Editing an antibody Fv against a Paenibacillus MarR family regulator

The starting design was a 225-residue antibody Fv set against a MarR family winged helix-turn-helix transcriptional regulator from Paenibacillus. Nothing was measured in a lab: every structure and outcome here was computed. Residues are numbered sequentially along each chain.

Target: MAIDQEILEVSNMFRLLMKKASQDWNRGACKMNLTFPQFQILYSLNSRGSLKVSELADTLNLTSAAITGLTDKLCSQNYAERERATDDRRVVYVSITEEGVNAIDAVKETYRAMIERLFDQLSKEDIQHLRRIFAQMLVNIDN

Starting design: VH: QVQLQQSGAELVKPGASVKLSCKASGYTFTRHGMNWVRQRPEQGLEWIGWIFPGNGKTQYNEKFKGKATLTTDTSSSTAYMQLSRLTSEDSAVYFCARARARFVLDYWGQGTLVTVSA VL: DIVMTQSPATLSVTPGDRVSLSCRASQSVGNNLHWYQQKSHESPRLLIKYATQLVSGIPSRFSGSGSGSDFTLSINSVEPEDVGVYYCQNGKGFSTTFGAGTKLELK

Structure prediction before any mutation:
């Protein structure tokens, strides 16, 4: 059960890559005070329209309590509105505001630039290999 | 009780300018976009633009760029629309409408009639 | 520009009728579709937001359905006070457009 030194090296590189990507997002999005999950919520609302808290939870693979906390912050920033359904008060809808649309528009270029830098100097062949490798790793972790 | 009270009817000559007002009450004026909509006689609704009073940002329908100018006075909770170089095509009722969320126009003013007559 | 097409242009009804008004968007708008009623000499009134969400204070005989590009406003038992023009509105993007309207009138 000895772990290959090359596998350990690659594993450490992956951890460092994720840490640096997270730091890059935080620098680029701090002026709008948006975490990545908050960006994902606003992005979903912008494209799909008003969504239930449960639908957002499913989309982000998070609990409804987590979505409620994230949307609380978005509402306090005036990026989103939350409202109970008129015909079923157990249902809560979330909607994007004009300021929310402006906020995600402001960080879209930061996200695009980050992705372009991350994959810079990689060939199409390299991208195809990464896709194949990540797909297999995802299968492995689900088993 | 959100209310939007618009200024009175205007009768103006071609080439003139007019400044319409919309006074808001019953909500926090700076937290919601104010939209303007035109309705010409026997016709439907045309969106002119919106202004967000909290930061003064505007968005215009391309058709109305150069025709309409949107401003606000946050101290009086009043939105304004100036219409320039009026022609008979600009004769219409002009509504202000508050957005609860992006383009959800949940409260409307009573409308201001503008008549452009030689 | 997203073009909103409403049909029919005019609908003549008898009180108690069940009616449906159609609205089609030239591109998908998700559920960013809102319905307004305008009675004679009045301001428009928001009825349905986000295709299906009934606005507080609007009678339950009104309902909305659809998503993407095809939408329907239904009145399950028309009352005389429902006479007026009904507009759909695209709420997606940086600008908005209204349909030409459907006029609901009594026979």

Heavy-chain CDR-H2 lay against a target helix, with its W50, F52, N55 and K57 covering target E98, E99 and N102, while heavy-chain R31 met target N78. In CDR-H3, heavy-chain R102 reached target N46, I96 and V101. Heavy-chain R100 and light-chain K49 formed salt bridges with target E83. The light-chain CDRs covered target S47 through S50, strand residues Y93 and S95, and helix residues V101 and D105.

1. The first design put light-chain Q53R into the starting Fv, and it was predicted to be the stronger binder. In CDR-L2, the glutamine had hydrogen-bonded to target S50 and rested against target Y93. Arginine kept both contacts and added a salt bridge with target E83, so the gain probably came from bringing a positive charge within reach of that carboxylate. This design became the incumbent, the best so far and the base for further edits.

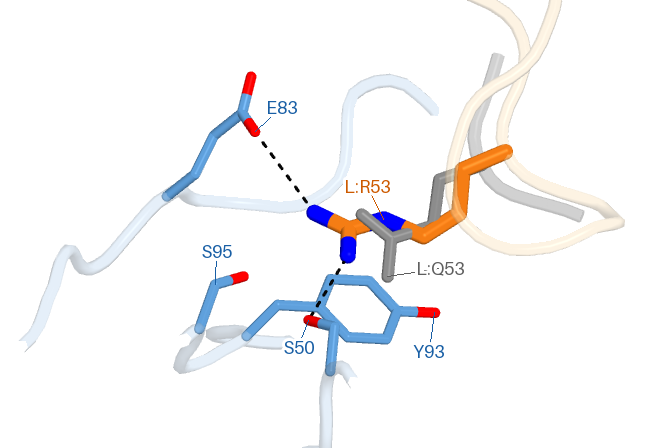
Light-chain Q53R beside target S50, E83, Y93 and S95, with the old side chain gray, the new one orange and target residues blue. These views use one predicted model apiece and draw its polar contacts as dashes; the text follows the consensus of the predictions, so the two can differ.

2. The design with light-chain R53I fell far short of the incumbent in predicted binding. Where arginine had engaged target S50, E83 and Y93, isoleucine left the complex without a reliable arrangement. A branched hydrocarbon can form neither the hydrogen bond nor the salt bridge, which may explain the loss. Arginine stayed.

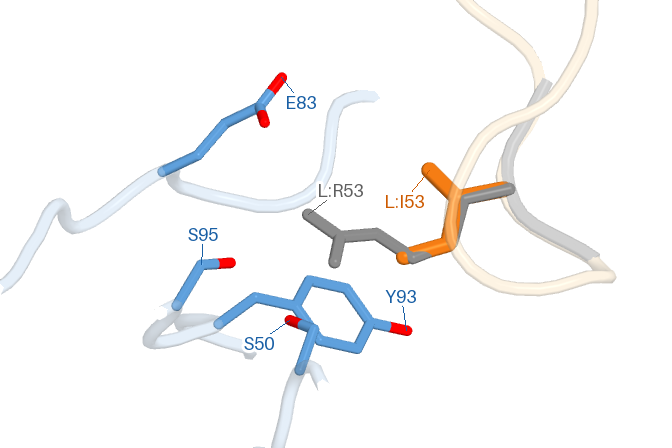
Light-chain R53I with target S50, E83, Y93 and S95.

3. Heavy-chain R102E was classed as sharply reducing predicted affinity. This CDR-H3 arginine had hydrogen-bonded to the side chain and backbone of target N46, paired backbones with target I96 and leaned on target V101. The variant could not be placed with confidence and was dropped. Glutamate is shorter, cannot donate a side-chain hydrogen bond to a carbonyl, and may have been repelled by nearby target E98.

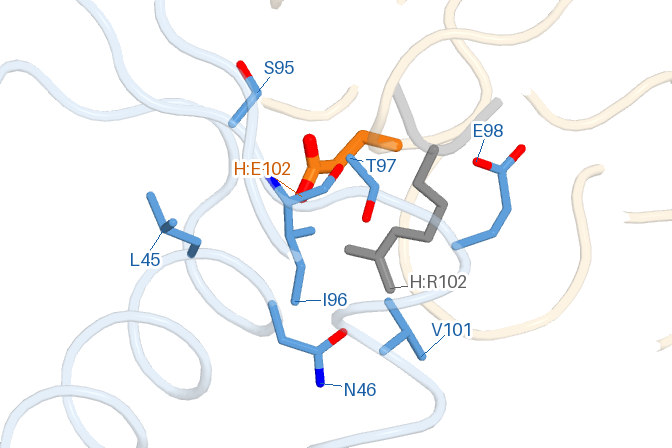
Heavy-chain R102E laid onto the earlier design's pose, with target N46, I96, E98 and V101 among the residues drawn.

4. With light-chain G30N and R53K introduced, predicted affinity fell steeply. The glycine had only grazed target S47 and R48, while the arginine had held target S50, E83 and Y93. No dependable pose emerged, and neither edit was kept. Lysine preserves the charge but lacks arginine's flat, hydrogen-bonding head, and asparagine might have strained CDR-L1. Either could have been responsible.

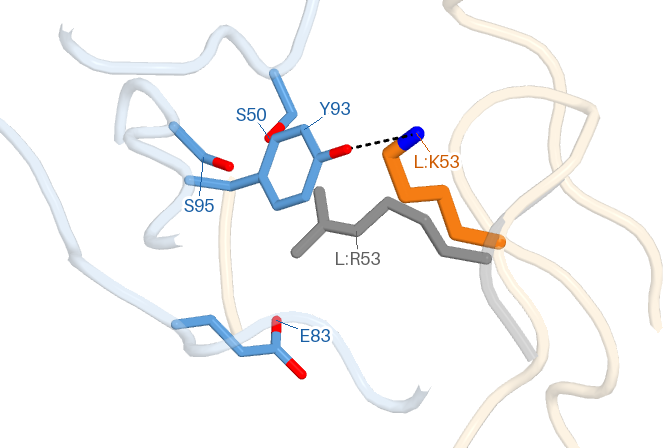
Light-chain R53K with target S50, E83, Y93 and S95.

5. A design combining heavy-chain R31Y and light-chain Y50T was built from the incumbent and was predicted to be much the weaker binder. Heavy-chain R31 had made a salt bridge with target E81 and a hydrogen bond from its own backbone to target N78. Light-chain Y50 had lain against target S50 and S95, hydrogen-bonding to the latter. Losing the charge, the ring or both could have mattered, but the new pose was too uncertain to tell. Both edits were discarded.

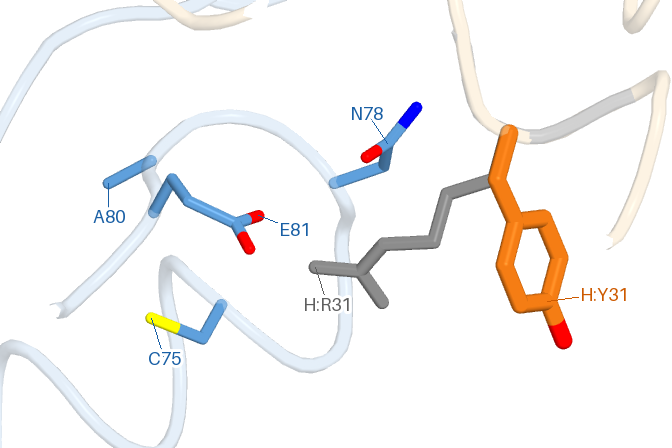
Heavy-chain R31Y laid onto the earlier design's pose, near target C75, N78, A80 and E81.

6. The design with heavy-chain N55R was predicted to outbind the incumbent. In CDR-H2, asparagine's hydrogen bond to target E99 became a salt bridge, a plausible advantage against this acidic stretch of helix. Elsewhere, heavy-chain R31 gained a hydrogen bond to the backbone of target C75 and settled against target N78, and heavy-chain F52 picked up target E98. The edit was carried forward alongside light-chain Q53R.

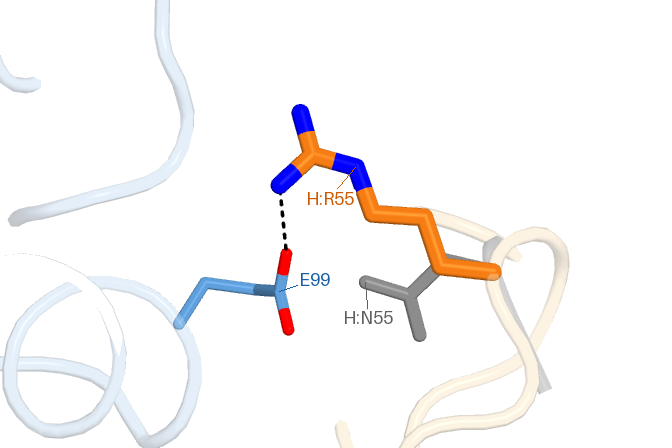
Heavy-chain N55R with target E99.

7. Light-chain R53T came out as strongly affinity-reducing in the prediction. Threonine made no lasting contact with the target, giving up S50, E83 and Y93. Heavy-chain R100 gained a hydrogen bond to the backbone of target R82, while heavy-chain R31 lost its backbone bond to target N78. Since threonine is polar, the position seemed to need length as well as hydrogen bonding. The incumbent stood.

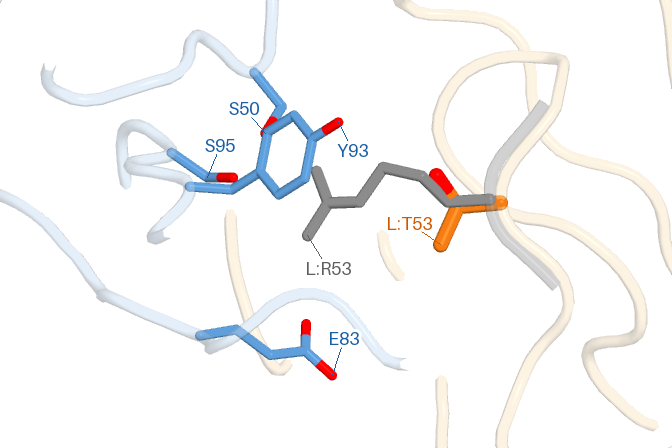
Light-chain R53T with target S50, E83, Y93 and S95.

8. With heavy-chain R31Y and light-chain N31L introduced, computed affinity dropped a long way. The arginine had contacted target C75 and N78. The asparagine had paired backbones with target R48, rested on target G49 and hydrogen-bonded to the backbone of target S50, a bond leucine's side chain cannot make. With no trustworthy pose and neither edit tested alone, the cause remained unresolved. Neither was kept.

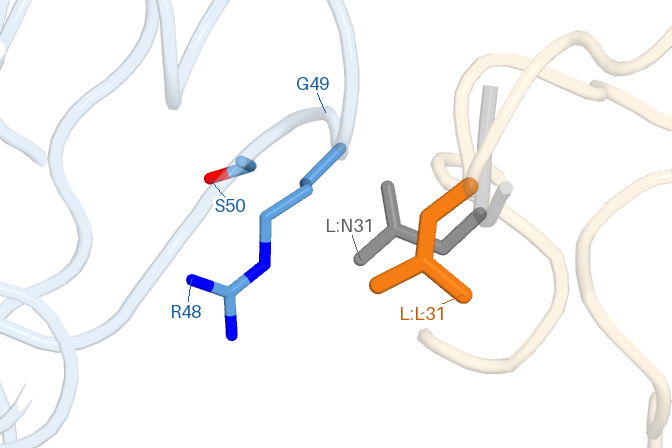
Light-chain N31L with target R48, G49 and S50.

9. The design carrying heavy-chain G33L and A101F was modelled as a far weaker binder than the incumbent. Both small residues had only brushed the target. Leucine now pressed on target E98, and phenylalanine on target I96, T97 and V101, but the Fv shifted. Heavy-chain R102 gained a salt bridge with target E98, heavy-chain W50 lost that same partner, and heavy-chain R31 lost its hydrogen bonds to target C75 and N78. The added bulk probably displaced a better fit, and both edits were dropped.

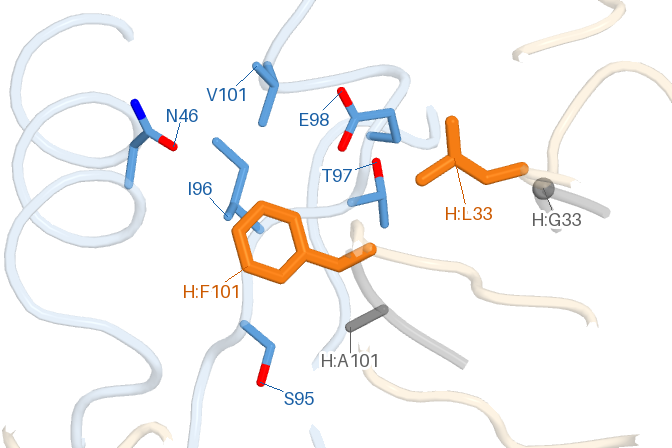
Heavy-chain G33L and A101F with target N46, S95, I96, T97, E98 and V101.

10. The design with heavy-chain K57R and light-chain G30P beat the incumbent in predicted binding. Lysine had simply rested against target N102. Arginine kept that contact and added a hydrogen bond to the backbone of target E98 and a salt bridge with target E99, which heavy-chain R55 relinquished. Proline sat against target R48, which glycine had hardly reached. Nearby, light-chain K92 traded packing against target S47 for a hydrogen bond to its backbone, and light-chain N31 lost its backbone pairing with target R48. Either edit could have supplied the gain, and both entered the new incumbent.

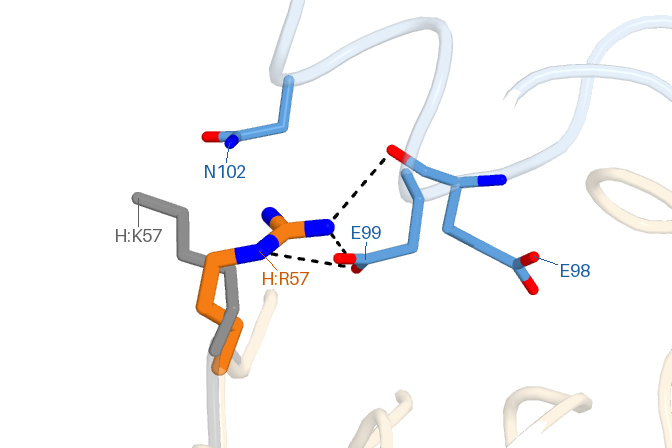
Heavy-chain K57R with target E98, E99 and N102.

11. Light-chain R53I, repeated on this incumbent, was again classed as greatly reducing predicted affinity. Arginine's contacts with target S50, E83 and Y93 gave way to a complex with no convincing pose. The intervening gains apparently could not compensate, so arginine remained.

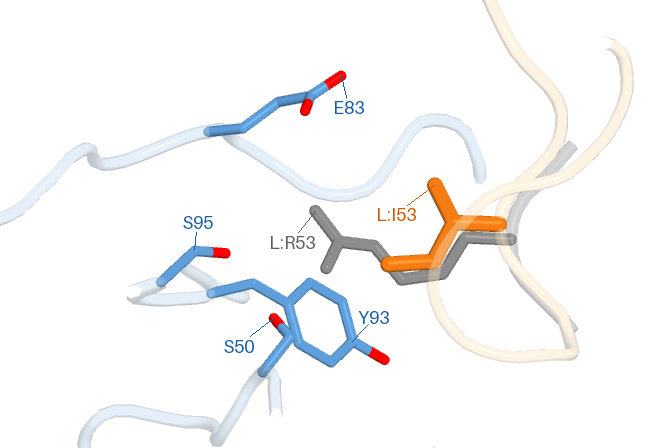
Light-chain R53I with target S50, E83, Y93 and S95.

12. With light-chain Y50T introduced alone, predicted affinity fell. Tyrosine had covered target S50 and S95 and hydrogen-bonded to the latter, whereas threonine merely skimmed target S50, probably for lack of reach. Heavy-chain A101 gained contacts with target E81 and T97, but heavy-chain R31 lost its hold on target C75 and N78. The edit was rejected. It may also have contributed to the larger loss in design 5, although the background differed.

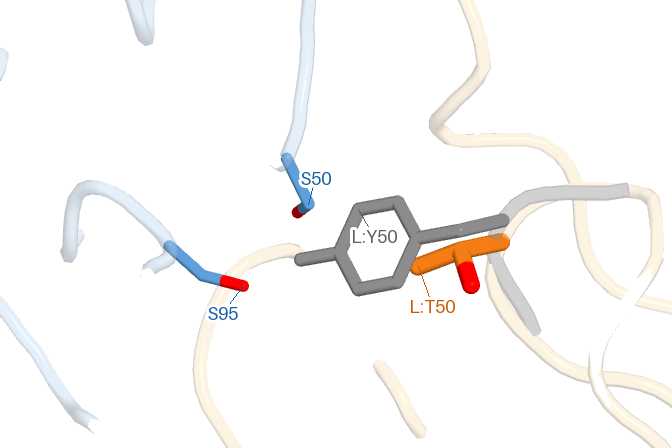
Light-chain Y50T with target S50 and S95.

13. The heavy-chain F52W design was built from the incumbent and was predicted to bind about equally well. The larger ring kept phenylalanine's contacts with target E98 and E99 and extended to target N78 and T97. Heavy-chain R55 regained its salt bridge with target E99, and heavy-chain R102 reached target T97. However, heavy-chain R31 lost contacts with target N78, and light-chain R53 lost its salt bridge with target E83. Gains and losses seemingly cancelled, and phenylalanine stayed.

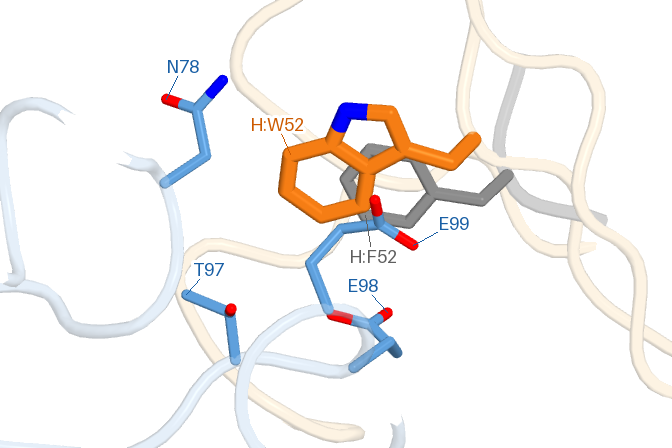
Heavy-chain F52W with target N78, T97, E98 and E99.

14. The design with light-chain N31D was predicted to underperform the incumbent by a wide margin. Asparagine had lain against target G49 and hydrogen-bonded to the backbone of target S50, but aspartate made only glancing contact there. Heavy-chain R55 recovered target E99 and light-chain Y50 moved its packing from target S95 to G49, while heavy-chain R31 lost contacts with target N78. Because the two side chains are similar in size, the lost amide donor or the new negative charge was the likely cause. The edit was dropped.

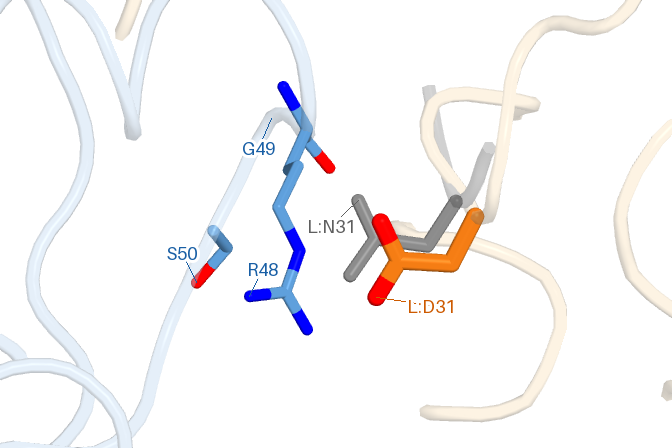
Light-chain N31D with target R48, G49 and S50.

The best overall was design 10, carrying heavy-chain N55R and K57R with light-chain G30P and Q53R. It was predicted to bind far better than the start, with a confidently modelled interface.

Final design: VH: QVQLQQSGAELVKPGASVKLSCKASGYTFTRHGMNWVRQRPEQGLEWIGWIFPGRGRTQYNEKFKGKATLTTDTSSSTAYMQLSRLTSEDSAVYFCARARARFVLDYWGQGTLVTVSA VL: DIVMTQSPATLSVTPGDRVSLSCRASQSVPNNLHWYQQKSHESPRLLIKYATRLVSGIPSRFSGSGSGSDFTLSINSVEPEDVGVYYCQNGKGFSTTFGAGTKLELK

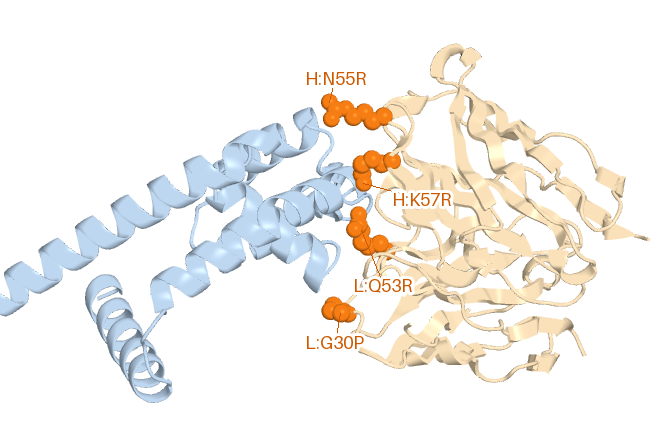
The whole final complex, with the target pale blue, the binder pale orange and the side chains that differ from the start as orange spheres.

The predictions favored arginine facing the target's acidic patches: light-chain 53 toward target E83, and heavy-chain 55 and 57 toward target E99, although the edit at 57 was tested only together with proline at light-chain 30. Light-chain 53 appeared to need a long polar side chain that reached target S50 and Y93, with positive charge a further benefit. The predictions also favored keeping heavy-chain R102 for target N46, the ring of light-chain Y50 for target S50 and S95, and the neutral amide of light-chain N31 for the target's G49–S50 loop. Heavy-chain 52 accepted either phenylalanine or tryptophan. They disfavored short, branched residues at light-chain 50 and 53, acidic ones at heavy-chain 102 and light-chain 31, and enlarging heavy-chain 33 and 101 together.